Engineer: The target is a bacterial SirA-like domain-containing protein: MTQLTADVTLDCTGLACPLPILKLSKAIAGMQPGQIIELIGTDSGSKDDVPAFCQRTNNTLLASREEGGRFIFYVKKGL

The starting antibody Fv is: VH: QVQLVQSGAEVKKPGASVKVSCKASGYTFIFLLSHWVRQAPGQGLEWMGYIFPTIQKTKYNEKFKGKATMTSDTSASTAYMELSSLRSDDTAVYYCARNPEDPFALDYWGQGTTVTVSS VL: DIVMTQSPSTLSASVGDRVTITCKASQSIYSKLAWYQQKPGKAPKLLISDASTLQSGVPSRFSGSGSGTEFTLTISSLQPDDFATYFCQQAYTHSLTFGQGTKLEIK

This is the structural model for those sequences.
Amino acid sequence: MTQLTADVTLDCTGLACPLPILKLSKAIAGMQPGQIIELIGTDSGSKDDVPAFCQRTNNTLLASREEGGRFIFYVKKGL
Amino acid sequence: QVQLVQSGAEVKKPGASVKVSCKASGYTFIFLLSHWVRQAPGQGLEWMGYIFPTIQKTKYNEKFKGKATMTSDTSASTAYMELSSLRSDDTAVYYCARNPEDPFALDYWGQGTTVTVSS
Amino acid sequence: DIVMTQSPSTLSASVGDRVTITCKASQSIYSKLAWYQQKPGKAPKLLISDASTLQSGVPSRFSGSGSGTEFTLTISSLQPDDFATYFCQQAYTHSLTFGQGTKLEIK
């Protein structure tokens, strides 16, 4: 059970790869370090793309879950 | 202003490789996809694939898997496409293009790079 | 892959004519269609996105319509600068496909 509170919610429901990760990249660029973004989507490709994004951009994937055909990710912006 | 500037024309022999570059300016290169599109002489447009530079994620048209390798240098805002084991039917103009996030329309294009493969 | 079929392949017209080019998709792409103009030796230029959204700097005589599987590009009064090849492209999937092109020639 995660107790995460997001500073930004990015709803990518209905969007297919690569749109969720493109939108995540743009949204994080506008955030302050330490802020948390909640990414909500329906594209299973995000399960690979979000961890890859975090690893390559030095951002932290704090949690992820799958609920009713939705994929939810919590990403903390790094320095 | 948005610009995509491609490397110059290439003449190659069958079996060789070529690497085409596409330098982006006027926008944040890592936020958008870079696409490659080919046009053989007198023919229409064929989508070859894209790269998302931030995570180096690529998607290829199946026709070009094994033929084309797409990479990028994010520090230089430059996309690359390497074509291997060239044949005469690889003779074409190769374009790079960007797309805004949605829809997947290609709003800016490079000037094209002509690759000629002849013995 | 979604196949895009344009008609006609070649169209002859005179300055001042109203011309229409048709593009059909092999499955519904909703409104996710783009139109391009290409002149010899030049890169394609985006004219219309999302079936009907005119790009900045494109003359208002160009218009697009349609949804689902059938789309049209219309030039209301043909000008000399409009003789070119036109391509449609489905923007619905992220494995893009183009129509085969329509060459618009002076009559």

What does the site look like?

Analyst: A target loop, Leu15 to Pro18, leads into a helix bearing hydrophobic Leu19, Ile21 and Leu22 beside Lys23 and Lys26. Another helical stretch supplies Asp49, Phe53, Arg56 and Thr57. Antibody residues take H: or L: for heavy or light, numbered sequentially along each chain; unprefixed residues are the target's. All structures and binding effects here are computed, not measured.

Engineer: How is binding affected by H:Ile55Glu?

Analyst: Very negatively, in the prediction. In the starting design, our baseline, this CDR-H2 isoleucine lies against Ile21, Asp49, Ala52, Phe53 and Arg56. The variant has no reliable pose, so I can only infer that a carboxylate is unwelcome among hydrophobic groups and next to Asp49.

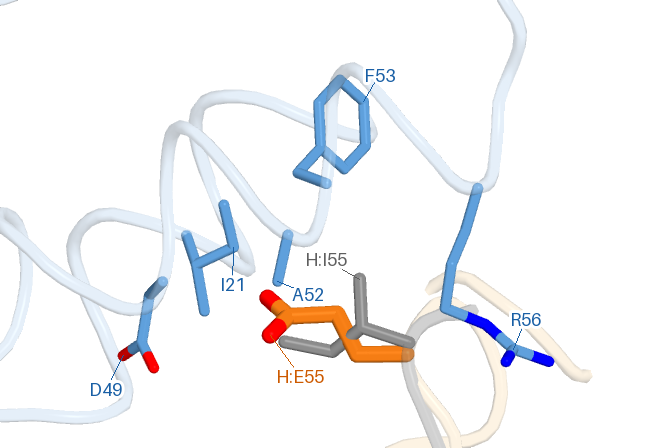
H:Ile55Glu laid onto the baseline pose, with the old side chain gray, the new one orange, and target Ile21, Asp49, Ala52, Phe53 and Arg56 blue. Each close-up shows one of several predicted models, with close polar atoms joined by dashes; some don't hold up in repeat predictions, and the text doesn't count them.

Engineer: I need a binder at least as good as the baseline. Does L:His94Ser clear that bar?

Analyst: Yes, it is predicted to surpass it, and becomes the baseline. The CDR-L3 histidine touches Ala16, Pro18 and Leu19 and hydrogen-bonds to the Cys17 backbone; serine only grazes Cys17 and Pro18. Meanwhile H:Phe104 gains Ala16 and H:Ile55 loses Asp49. A smaller residue may let the target loop settle better, though the contacts alone don't explain the gain.

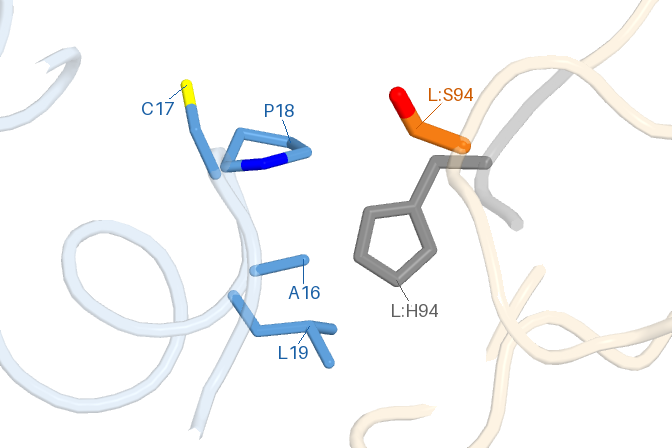
L:His94Ser beside target Ala16, Cys17, Pro18 and Leu19.

Engineer: Does H:Leu33Val improve binding, or is it a liability?

Analyst: It's a predicted liability, so leucine stays. Both side chains reach Pro18 and Leu22 from CDR-H1, but the shorter valine probably fills that space less well. Elsewhere H:Phe104 loses Ala16, while H:Ile55 picks up Asp49 and H:Lys57 picks up Cys17.

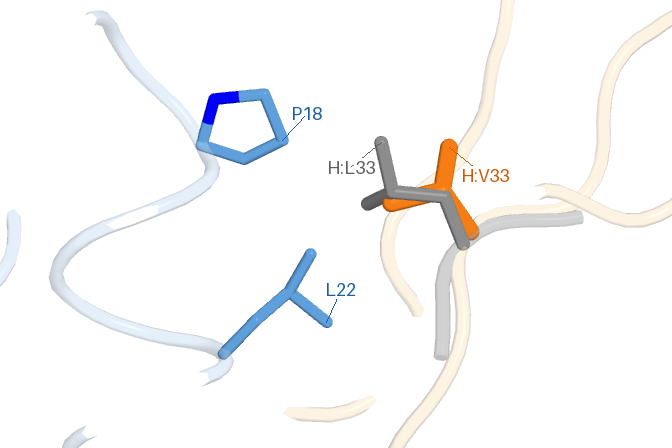
H:Leu33Val with target Pro18 and Leu22.

Engineer: Is the H:Ile30Thr variant predicted to bind more strongly?

Analyst: Yes, it appears to, and the swap is kept. This CDR-H1 isoleucine has no consistent target contact, whereas threonine brushes Ser25. H:Ile55 regains Asp49 and H:Phe104 loses Ala16. A small polar residue may simply suit the rim of the interface better.

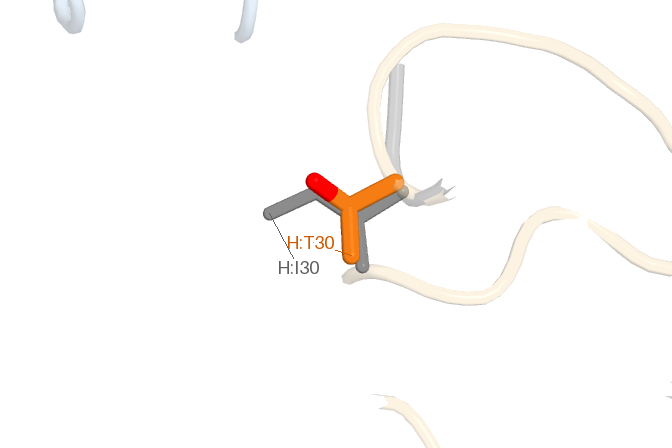
H:Ile30Thr, with no target residue near enough to draw.

Engineer: Say what H:Ile55Phe does to the interaction.

Analyst: It loosens the modelled interaction, so the baseline stands. Isoleucine now touches Asp49, Phe53 and Arg56. Phenylalanine trades Asp49 for Ile21 and Ala52, and H:Phe104 recovers Ala16. Since the ring is also hydrophobic, I suspect shape matters here as well as oiliness.

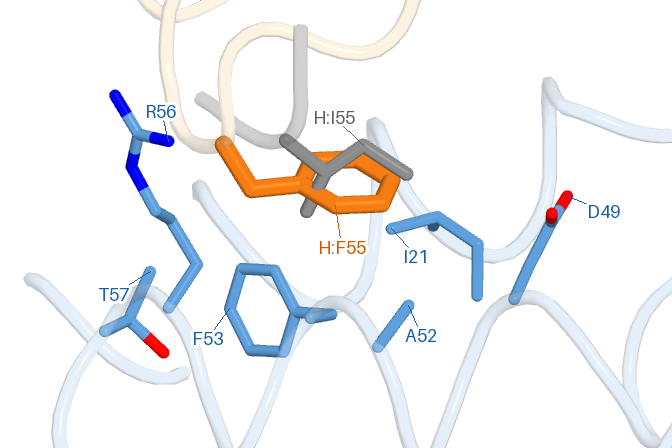
H:Ile55Phe among target Ile21, Asp49, Ala52, Phe53 and Arg56.

Engineer: How does H:Phe31Tyr affect binding?

Analyst: Negatively, by the computation, and it is dropped. Either CDR-H1 ring rests on Lys26 and Ala29, and H:Ile55 adds Ala52 in the variant. The hydroxyl finds no evident partner, but the contacts offer no clear cause.

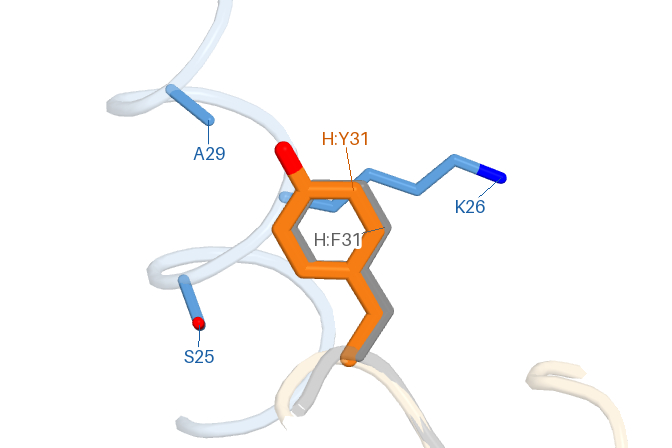
H:Phe31Tyr near target Ser25, Lys26 and Ala29.

Engineer: Is H:Pro103Ser at least as good as the baseline?

Analyst: Yes, it is predicted to be better, and carries forward. Proline makes no lasting contact from CDR-H3; serine lightly touches Leu19. H:Glu101 now packs against Lys23 and H:Phe31 against Ser25, while H:Ile55 and H:Lys57 stop packing against Asp49. Removing proline's backbone constraint plausibly lets CDR-H3 fit the helix better.

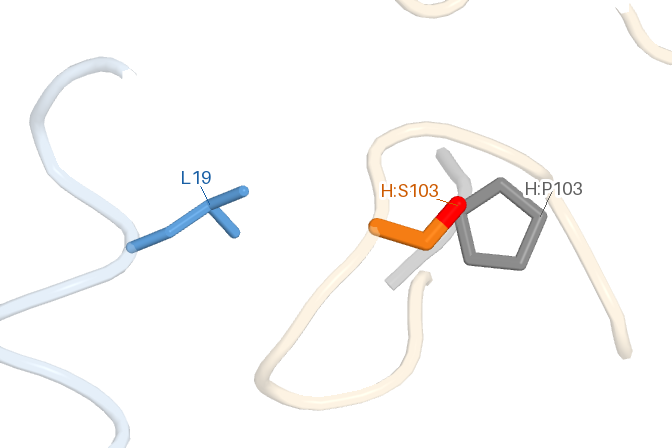
H:Pro103Ser next to target Leu19.

Engineer: Is H:Glu101Asn an improvement or a liability?

Analyst: Neither; it's computed to be neutral, and glutamate stays. The CDR-H3 glutamate forms salt bridges with Lys23 and Lys26. Asparagine gives those up and lies against Leu22 and Lys23. The bridges may be worth little overall, as is common where water competes for charges.

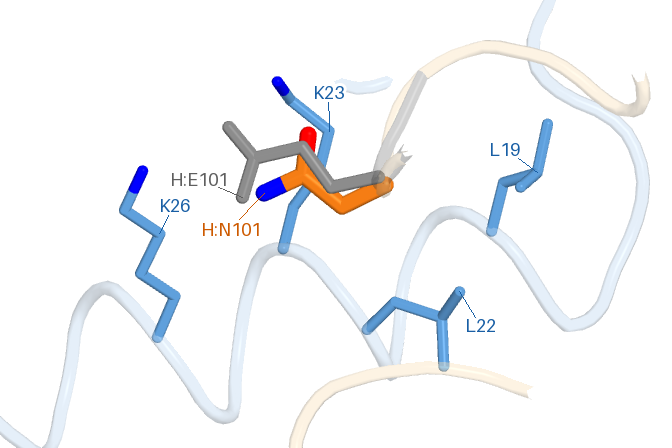
H:Glu101Asn with target Leu19, Leu22, Lys23 and Lys26.

Engineer: Is H:Gln56Gly expected to strengthen binding?

Analyst: No, predicted binding is comparable, so the baseline is unchanged. Glutamine in CDR-H2 leans on Arg56 and hydrogen-bonds to it, while glycine hardly reaches it. That side chain and its bond look dispensable.

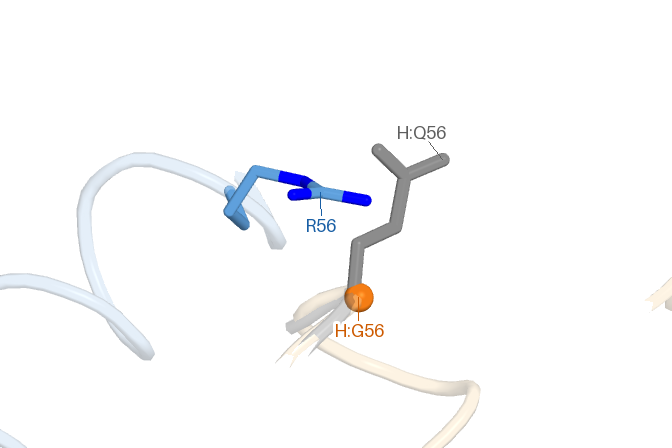
H:Gln56Gly beside target Arg56.

Engineer: What does H:Asp102Leu do to the interaction?

Analyst: It is predicted to loosen it, so aspartate remains. This CDR-H3 residue skims Leu15, Leu19 and Lys23; leucine settles against Lys23. H:Phe52 and H:Ile55 gain contacts, but H:Phe31 loses Lys26 and H:Glu101 loses its Lys23 salt bridge. Aspartate may help by complementing the nearby positive charge or by supporting the loop's shape.

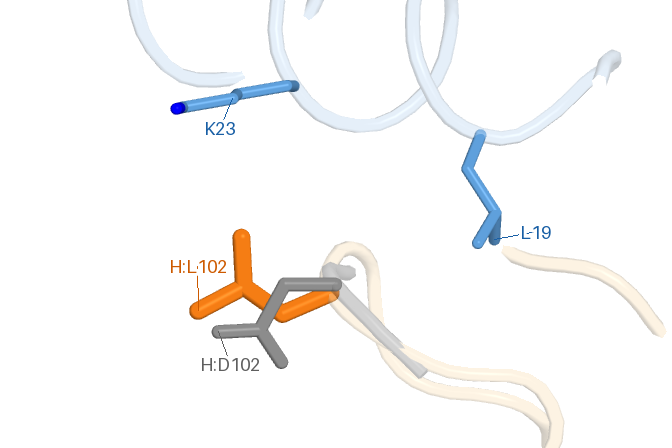
H:Asp102Leu near target Leu19 and Lys23.

Engineer: How is binding affected by H:Phe31Tyr on the current baseline?

Analyst: It isn't, really, in this prediction, and phenylalanine stays. With H:Ser103 present, phenylalanine touches Ser25, Lys26 and Ala29. Tyrosine keeps only Ser25, but H:Phe52 gains Pro18 and H:Ile55 gains Asp49 and Ala52, which may compensate. The cost of a swap seems to depend on its surroundings.

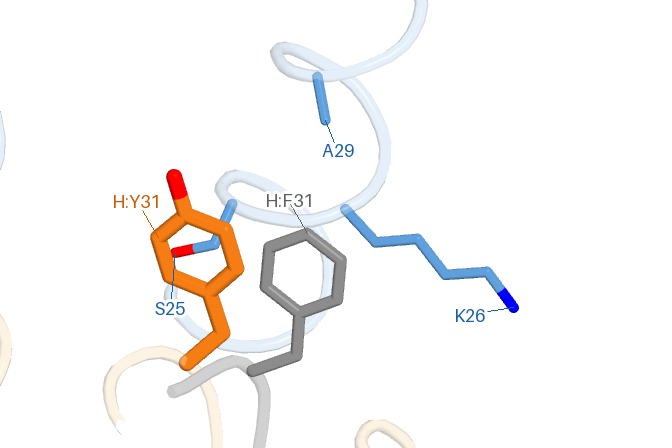
H:Phe31Tyr with target Ser25, Lys26 and Ala29.

Engineer: Does H:Phe104Trp at least match the baseline?

Analyst: No, its predicted binding falls short, and it is set aside. Phenylalanine in CDR-H3 covers Ala16, Pro18 and Leu19, and tryptophan adds Cys17. Despite gains at H:Phe52 and H:Ile55, H:Phe31 loses Ser25 and Lys26, and H:Glu101 loses its Lys23 bridge. The larger ring may nudge the antibody away from that helix.

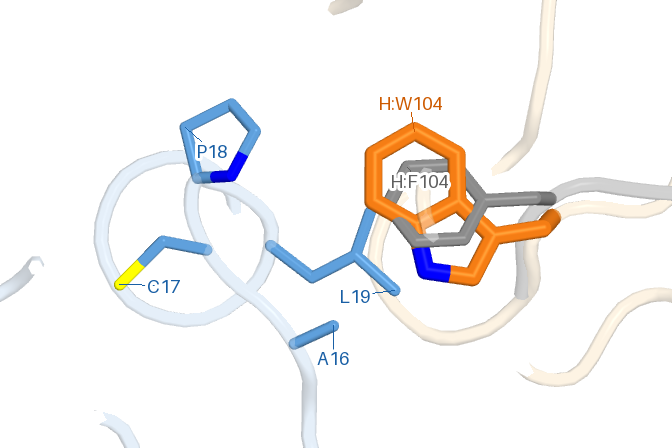
H:Phe104Trp against target Ala16, Cys17, Pro18 and Leu19.

Engineer: Does H:Glu101Asp help binding or hurt it?

Analyst: Neither, as modelled, so the baseline holds. The shorter acid keeps the salt bridges to Lys23 and Lys26 and adds contact with Leu22. Together with the asparagine trial, this suggests a position that accepts several polar side chains.

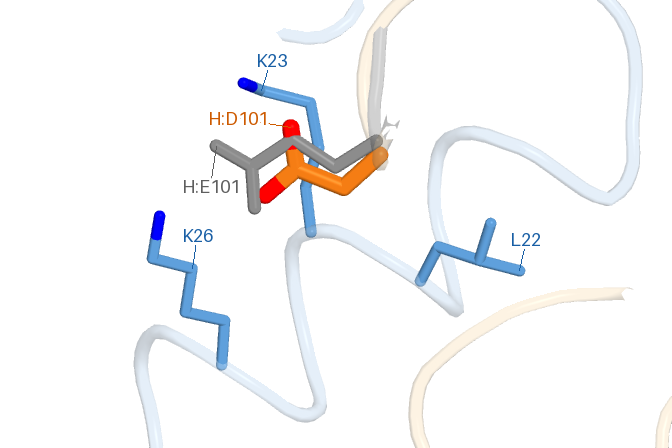
H:Glu101Asp beside target Leu22, Lys23 and Lys26.

Engineer: Is the H:Leu33Tyr variant predicted to bind more strongly?

Analyst: No, it appears far weaker in the prediction and is discarded. Leucine sits against Pro18 and Leu22, whereas the tyrosine variant cannot be placed with confidence. With valine also worse, I infer a snug space that valine underfills and tyrosine overcrowds.

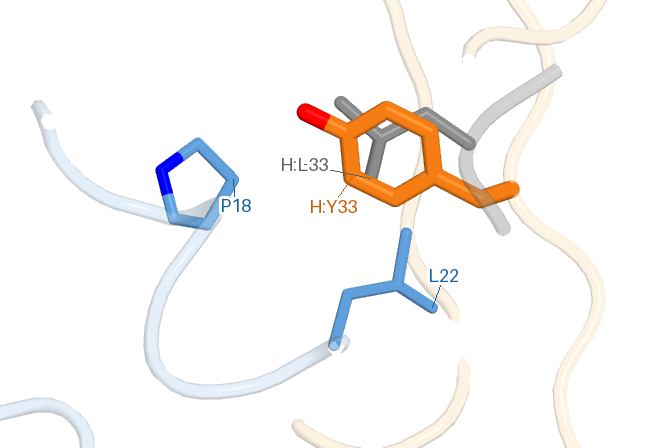
H:Leu33Tyr with target Pro18 and Leu22.

Engineer: Say what H:Thr54Trp does to the interaction.

Analyst: It greatly loosens the computed interaction and isn't kept. Threonine in CDR-H2 touches Phe53; tryptophan reaches both Phe53 and Thr57. H:Glu101 gains Leu22, but H:Phe31 loses Lys26. Rigid bulk may strain the fit, although these modest shifts don't explain so large a drop.

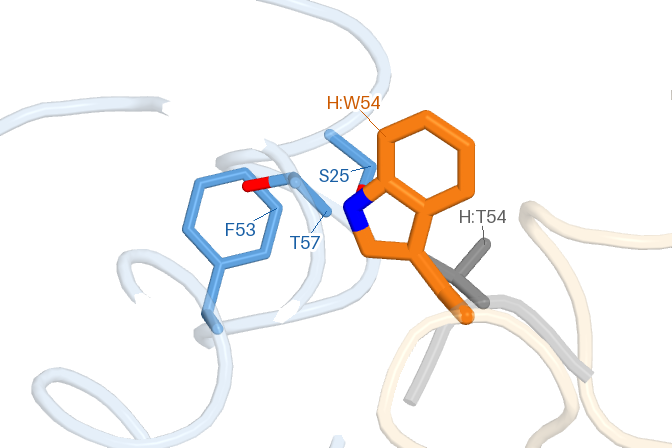
H:Thr54Trp near target Ser25, Phe53 and Thr57.

Engineer: How is binding affected by H:Thr54Lys?

Analyst: Positively, according to the prediction, making this the baseline. Contact moves from Phe53 to Thr57, with no new salt bridge. Tryptophan also reaches Thr57, so that contact alone is an unlikely cause. Perhaps flexible lysine can lie along the surface while keeping its charge in water.

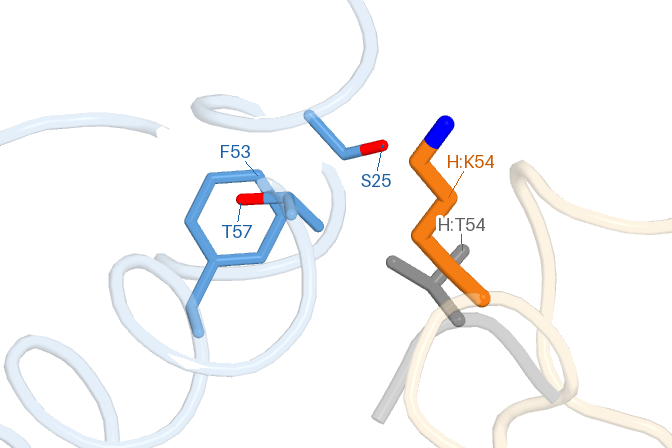
H:Thr54Lys near target Ser25, Phe53 and Thr57.

Engineer: Does H:Phe52Val clear the bar that baseline sets?

Analyst: No, it is predicted to fall short, so phenylalanine stays. The CDR-H2 ring covers Ile21 and Leu22, whereas valine meets only Pro18. H:Lys54 gains Phe53, but that apparently cannot make up for uncovering the hydrophobic patch.

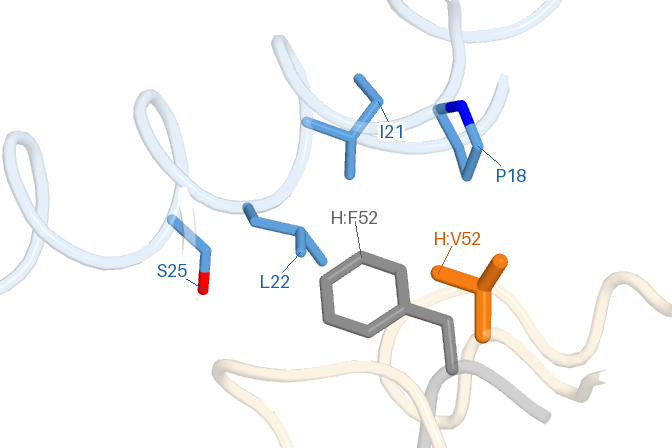
H:Phe52Val with target Pro18, Ile21, Leu22 and Ser25.

Engineer: Which design ranks highest overall?

Analyst: The one with L:His94Ser + H:Ile30Thr + H:Pro103Ser + H:Thr54Lys. It has a confidently modelled interface and is predicted to bind far better than the start.

Its sequence is: VH: QVQLVQSGAEVKKPGASVKVSCKASGYTFTFLLSHWVRQAPGQGLEWMGYIFPKIQKTKYNEKFKGKATMTSDTSASTAYMELSSLRSDDTAVYYCARNPEDSFALDYWGQGTTVTVSS VL: DIVMTQSPSTLSASVGDRVTITCKASQSIYSKLAWYQQKPGKAPKLLISDASTLQSGVPSRFSGSGSGTEFTLTISSLQPDDFATYFCQQAYTSSLTFGQGTKLEIK

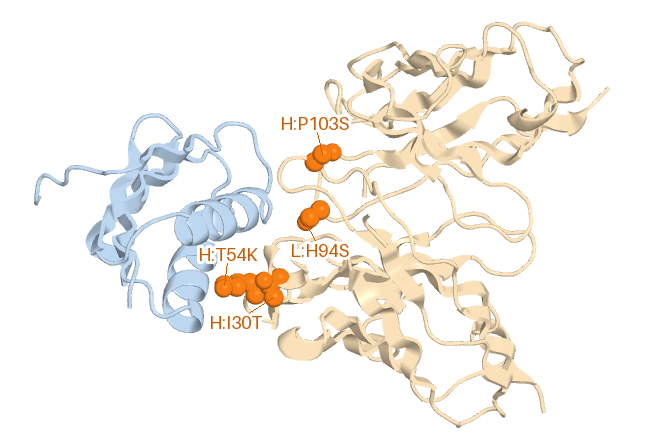
The final complex, with the target pale blue, the binder pale orange and side chains that differ from the start as orange spheres.

Engineer: What does this target want from a binder?

Analyst: The predictions favor a closely fitted hydrophobic core: H:Leu33 on Pro18 and Leu22, H:Phe52 on Ile21 and Leu22, H:Ile55 on Phe53 and Arg56, and H:Phe104 on Ala16, Pro18 and Leu19. H:Phe31 extends it to Lys26 and Ala29, where tyrosine is at best equal. H:Tyr50 touches Pro18 and H:Lys57 pairs with Asp49, but neither is varied in these trials.

Around that core, they favor small polar residues in L:Ser94, H:Thr30 and H:Ser103, a flexible lysine at H:54, and aspartate over leucine at H:102. H:101 tolerates aspartate or asparagine, and H:56 tolerates glycine. They argue against an acid at H:55, shrinking H:33 or H:52 to valine, and bulkier aromatics at H:33, H:54, H:55 or H:104, even where the larger ring touches more of the target.